# Mutating an antibody Fv against a YruB family glutaredoxin

The site on this YruB family glutaredoxin poses a mixed chemical problem. Helix ends and loops place acidic and basic side chains beside nonpolar ones, with backbone amides and carbonyls in between. A binder must cover the greasy parts without stranding polar groups or bringing like charges together. Every structure and binding outcome here is calculated, and none is measured.

Target sequence: MQHPKIQIYTTPSCPWCKKAKSYFRELGIDFKEIDVSKDQKAAEELVRKTHQMGVPVIQIGNQYVIGFDKNKIERLLGIN

Starting Fv: VH: QVQLVQSGAEVKKPGASVKVSCKASGYEFEHGLVNWVRQAPGQGLEWMGNIMSMLEKLNYNEKFKNRVTMTRDTSTSTVYMELSSLRSEDTAVYYCARFRNLRFDYWGQGTLVTVSS VL: DIVMTQSPDSLAVSLGERATINCKSSQSLYNKSLEFEHLTWYQQKPGQPPKLLIYWASKRASGVPDRFSGSGSGTDFTLTISSLQAEDVAVYYCQNGLLGSATFGGGTKVEIK

Binder residues carry HC (heavy chain) or LC (light chain), and unprefixed residues belong to the target. Numbering runs sequentially along each chain. Each step is compared with the baseline, the best design so far.

## Step 1

HC His31 to Arg, LC Asn31 to Lys, LC Phe36 to Ile and LC Tyr55 to His together give a large predicted loss. HC Arg31 packs on Arg25 as the histidine did, but brings a like charge. LC Lys31 trades hydrogen bonds to the Leu76 and Leu77 backbone for one to the Arg75 backbone. LC Ile36 packs on Pro4, while LC His55 loses the tyrosine's contact with Gln2. Charge repulsion and weakened contacts near the target's N-terminus may both contribute.

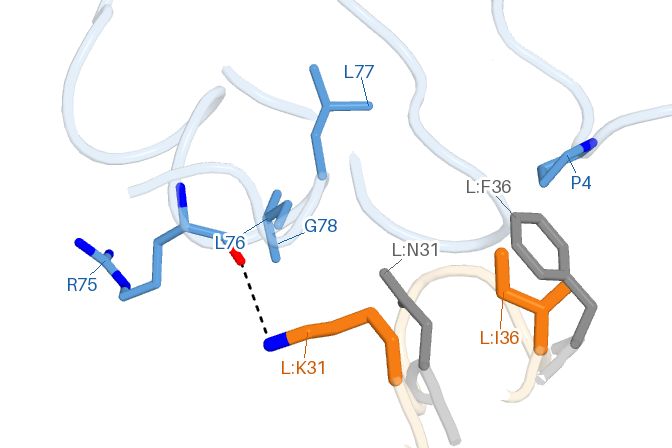
LC Asn31 to Lys and LC Phe36 to Ile near Pro4 and Arg75 to Gly78, with old side chains gray, new ones orange and target residues blue. Only one of the repeated predictions is pictured each time, with dashes for its possible hydrogen bonds; the discussion ignores those that don't recur across predictions.

## Step 2

Pairing HC His31 to Arg with HC Asn101 to Asp also brings a large predicted loss. In CDR-H3, HC Asn101 packs on His3 and Pro4 and hydrogen-bonds to both the side chain and backbone of Asp30. Aspartate keeps only the backbone bond to Gly28: it lacks the amide donor and faces Asp30 with a like charge. HC Arg31 finds a salt bridge to Asp30 but still sits beside Arg25.

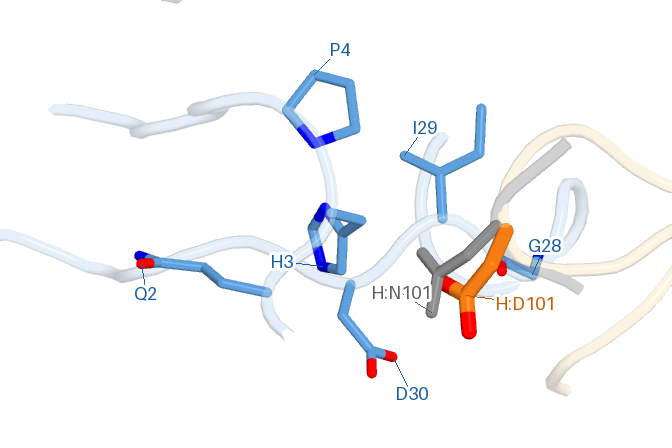
HC Asn101 to Asp, with Gln2 to Pro4 and Gly28 to Asp30.

## Step 3

HC Leu33 to Pro and HC Phe99 to Asn produce a predicted gain. The proline, in CDR-H1, keeps the packing on Leu27 but gives up a backbone hydrogen bond to Glu26, which also loses its salt bridge to HC Arg72. HC position 99 only grazes Leu27 and Gly28 either way, and LC Phe36 settles onto Pro4. The contacts do not readily explain the gain, though proline may steady the loop. Both mutations enter the baseline.

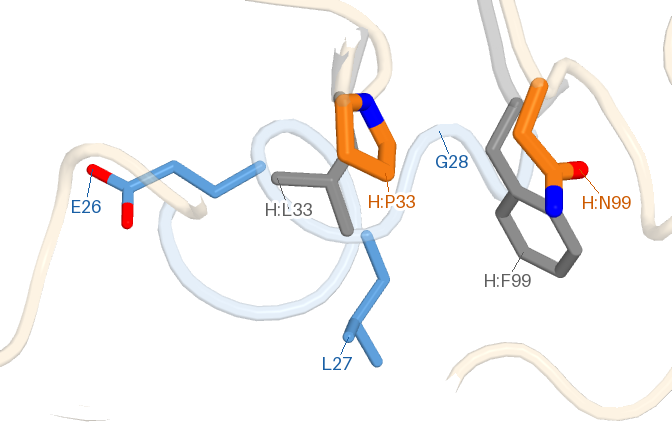
HC Leu33 to Pro and HC Phe99 to Asn beside Glu26, Leu27 and Gly28.

## Step 4

With HC Ser53 to Gly and HC Leu102 to Asn, the result is a predicted loss. Glycine removes the hydroxyl that hydrogen-bonded to Glu26. HC Leu102 only brushed Pro4 and Ile29, and asparagine brushes Pro4 alone, probably a poor match for these nonpolar neighbors. The baseline stands.

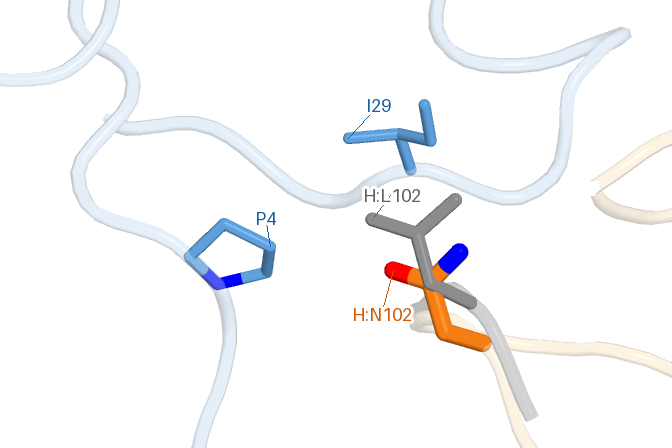
HC Leu102 to Asn near Pro4 and Ile29.

## Step 5

HC Asn101 to Ile plus HC Leu102 to Arg gives a large predicted loss. The variant cannot be placed reliably on the target, so its contacts are unknown. Isoleucine cannot make the asparagine's side-chain hydrogen bonds, and arginine would bring charge toward Pro4 and Ile29. Either could unseat CDR-H3.

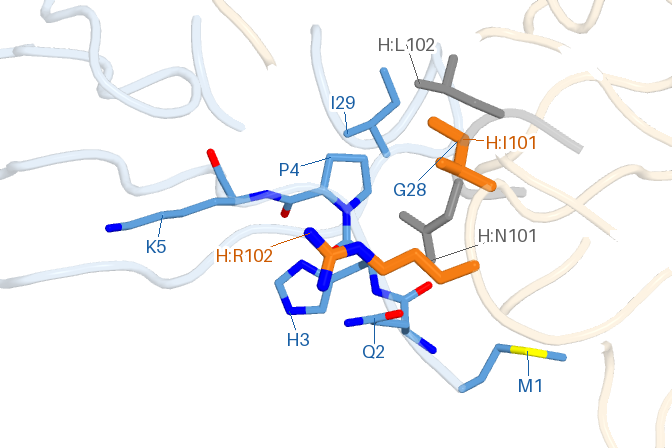
HC Asn101 to Ile and HC Leu102 to Arg, laid onto the earlier design's pose near Met1 to Lys5, Gly28 and Ile29.

## Step 6

Mutating HC Pro33 to Thr and HC Arg103 to Lys leads to a large predicted loss. Threonine exchanges packing on Leu27 for a hydrogen bond to the Glu26 backbone, and HC Gly32 and HC Ser53 also gain bonds to Glu26. The shorter lysine loses the arginine's hold on the Gln2 backbone. The added hydrogen bonds apparently do not repay what is given up.

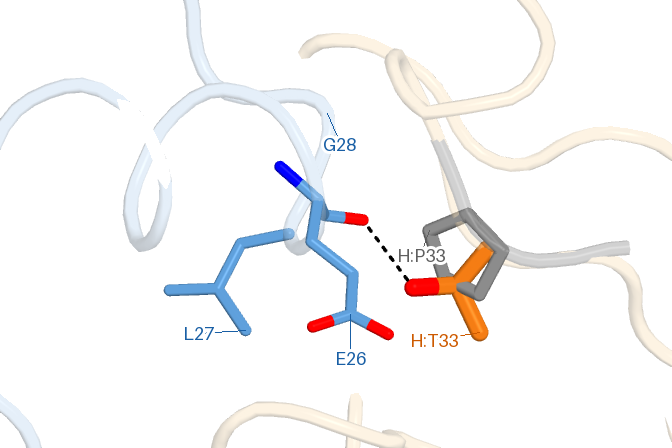
HC Pro33 to Thr beside Glu26, Leu27 and Gly28.

## Step 7

HC Lys57 to Arg and LC Leu99 to Ile leave predicted binding essentially unchanged. The arginine forms a salt bridge with Glu74, where the baseline's lysine has no stable contact. In CDR-L3, isoleucine keeps the leucine's packing on Ile79 but no longer reaches Leu27. The effects may cancel, or both may be small. Neither mutation is kept.

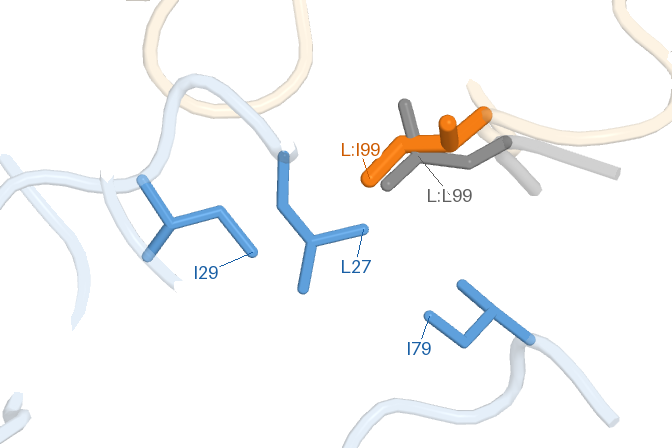
LC Leu99 to Ile among Leu27, Ile29 and Ile79.

## Step 8

For HC Leu102 to Pro with LC Leu98 to Arg, the outcome is a large predicted loss. LC position 98 just skims Gly78 with either side chain. Proline loses the leucine's light touch on Pro4 and Ile29, while HC Asn101 comes off His3 and Pro4 and HC Arg100 off Gly28. This suggests that proline distorts CDR-H3, at a cost that new LC packing elsewhere does not cover.

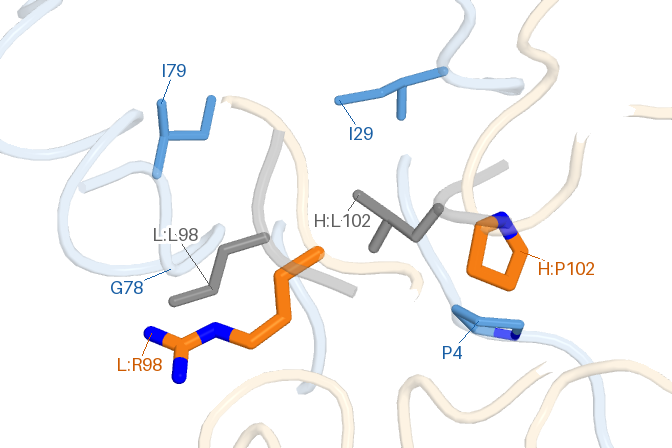
LC Leu98 to Arg and HC Leu102 to Pro, with Pro4, Ile29, Gly78 and Ile79.

## Step 9

HC Gly32 to Phe, combined with HC Arg103 to Lys, yields a large predicted loss. No dependable binding geometry emerges. In the baseline, the glycine lies close enough to Arg25 for a backbone-to-backbone hydrogen bond, so a phenyl ring may not fit. The lysine also features in the loss of step 6, however, and the glycine's role is not isolated.

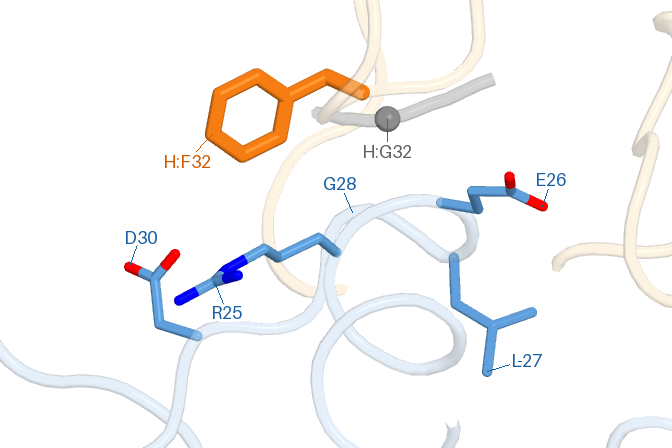
HC Gly32 to Phe near Arg25 to Gly28 and Asp30.

## Step 10

HC Glu30 to Thr and HC Leu102 to Phe bring a predicted gain. HC position 30 stays at the fringe of Arg25 and Glu26. Phenylalanine packs on Pro4 and Ile29, which leucine hardly reached, and LC Leu34 and LC Leu99 gain packing on Ile6 and Ile29, respectively. Better filling of this nonpolar patch is a plausible cause, though removing an acid near Glu26 could also help. Both mutations are carried forward.

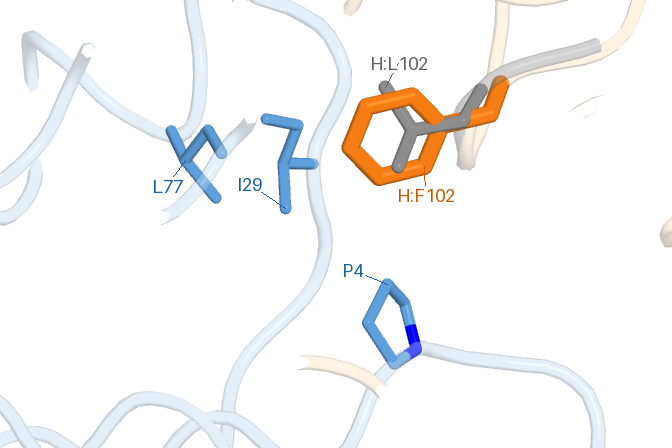
HC Leu102 to Phe with Pro4, Ile29 and Leu77.

## Step 11

HC Phe102 to Thr, LC Ser33 to Arg, LC Phe36 to Tyr and LC Leu98 to Ile add up to a large predicted loss. Threonine loses the ring's packing on Pro4 and Ile29, and HC Asn101 slips from His3 and Pro4. LC Arg33 still packs on Leu76, LC Tyr36 loses a faint contact with Pro4, and LC Ile98 remains marginal at Gly78. The vacated patch is the likeliest explanation.

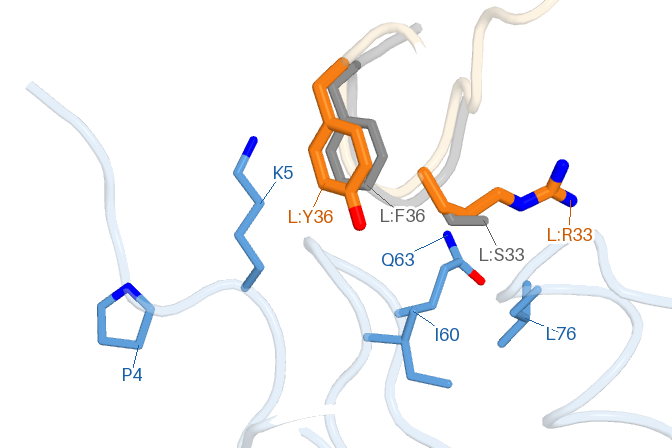
LC Ser33 to Arg and LC Phe36 to Tyr, with Pro4, Lys5, Ile60, Gln63 and Leu76.

## Step 12

HC Met52 to Leu and HC Arg100 to Lys make no appreciable predicted difference. The leucine packs on Leu27, which methionine only grazed, while LC Leu34 leaves Pro4. Lysine preserves both the packing on Gly28 and the salt bridge to Asp30, suggesting that either cation serves here. The baseline is retained.

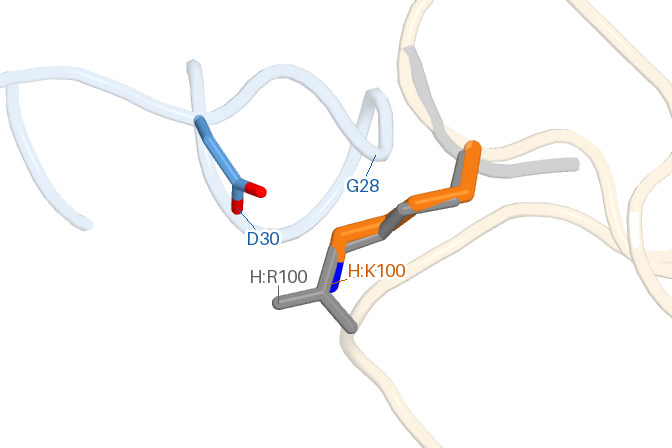
HC Arg100 to Lys beside Gly28 and Asp30.

## Step 13

Together, HC Leu55 to Ser, HC Arg100 to Lys, LC Ser33 to Ala and LC Gly100 to Asn give a predicted gain. HC Ser55 trades packing on Leu27 for side-chain and backbone hydrogen bonds to Glu26. HC Lys100 keeps the Asp30 salt bridge. LC Ala33 stays on Leu76 and adds a backbone bond to Asn62. LC Asn100 packs on Ile79 and bonds to its backbone, where glycine had no steady contact. HC Phe102 now reaches Leu77 too.

The new polar contacts around the nonpolar patch may explain the gain, but no single mutation can take the credit. All four join the baseline.

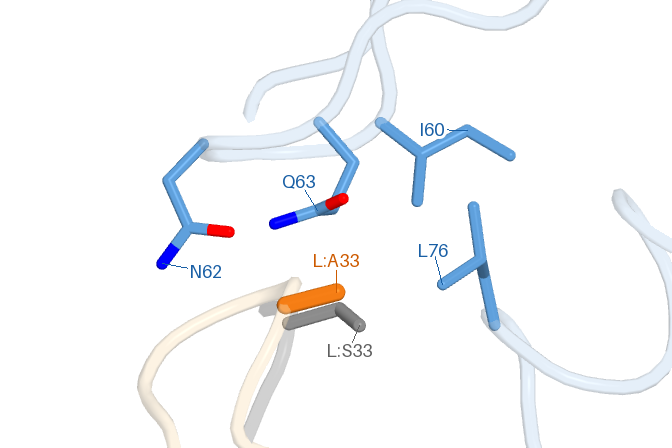
LC Ser33 to Ala with Ile60, Asn62, Gln63 and Leu76.

## Step 14

HC Phe102 to Ser with LC Phe36 to Leu results in a predicted loss. The small, polar serine gives up the packing on Pro4, Ile29 and Leu77. LC Leu36 packs on Pro4 more closely than its predecessor, but CDR-L1 loses its hydrogen bonds to Asn62. As in step 11, the missing HC ring is a likely cause.

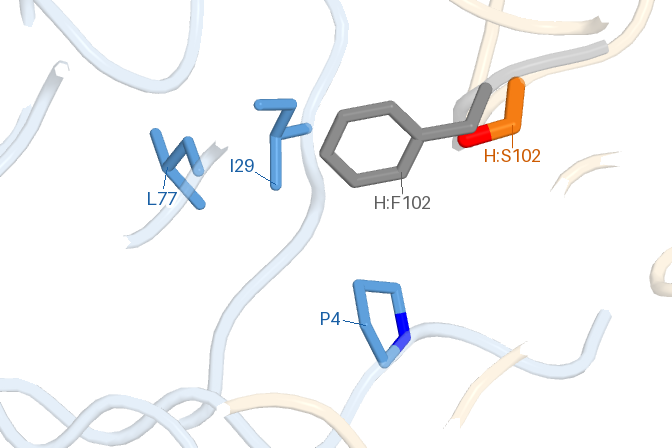
HC Phe102 to Ser facing Pro4, Ile29 and Leu77.

## Step 15

HC Pro33 to Arg, LC Phe36 to Tyr, LC Tyr55 to Phe and LC Leu99 to Gln give a predicted loss. HC Arg33 only brushes Leu27, and LC Gln99 keeps Ile79 but leaves Leu27, so both positions loosen their grip on that nonpolar side chain. HC Ser55 also loses its bonds to Glu26. New packing by LC Tyr36 on Pro4 and Lys5, and by LC Phe55 on Gln2, seems not to compensate. The baseline holds.

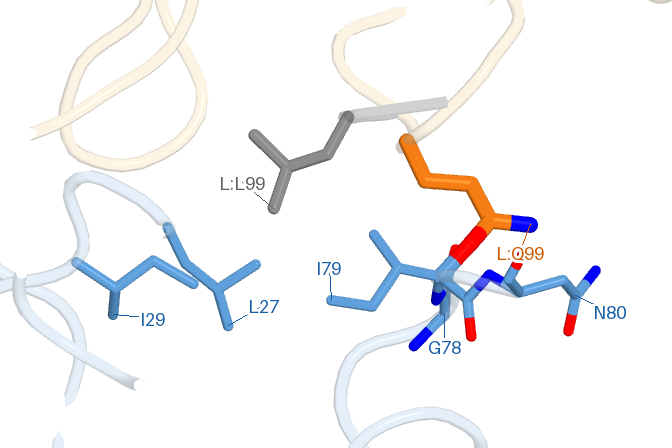
LC Leu99 to Gln with Leu27, Ile29, Gly78, Ile79 and Asn80.

## The best design

The step 13 design, which carries the mutations of steps 3, 10 and 13, is the best overall. It shows a large predicted gain over the start and a confidently modelled interface.

Final Fv: VH: QVQLVQSGAEVKKPGASVKVSCKASGYEFTHGPVNWVRQAPGQGLEWMGNIMSMSEKLNYNEKFKNRVTMTRDTSTSTVYMELSSLRSEDTAVYYCARNKNFRFDYWGQGTLVTVSS VL: DIVMTQSPDSLAVSLGERATINCKSSQSLYNKALEFEHLTWYQQKPGQPPKLLIYWASKRASGVPDRFSGSGSGTDFTLTISSLQAEDVAVYYCQNGLLNSATFGGGTKVEIK

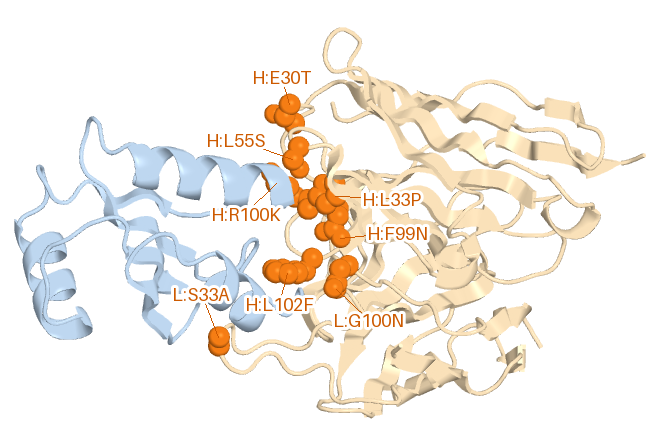
The final complex, with the target pale blue, the binder pale orange and side chains that differ from the start as orange spheres.

## What this target wants

Since mutations always come in groups, these preferences are inferences. The predictions favor a large nonpolar ring at HC 102 against Pro4, Ile29 and Leu77. Beside it, they favor a neutral amide at HC 101 and either lysine or arginine at HC 100, both engaging Asp30, with HC Arg103 bonding to the Gln2 backbone.

Nonpolar side chains suit the surrounding surface: HC Pro33 and LC Leu99 on Leu27, LC Leu34 on Ile6 and Ile60, and LC Trp56 along Gln2 to Pro4. The last two are never varied. At the edges, the predictions favor small or neutral hydrogen-bonding residues: HC Gly32 at the Arg25 and Glu26 backbone, HC Ser55 at Glu26, LC Ala33 through its backbone at Asn62, and LC Asn100 at Ile79.

They disfavor a cation at HC 31 beside Arg25, an acid or nonpolar residue at HC 101, bulk at HC 32, lysine at HC 103, and polar residues or proline at HC 102. Extra hydrogen bonds or salt bridges bring no predicted gain by default, so they are best added while the central packing stays intact.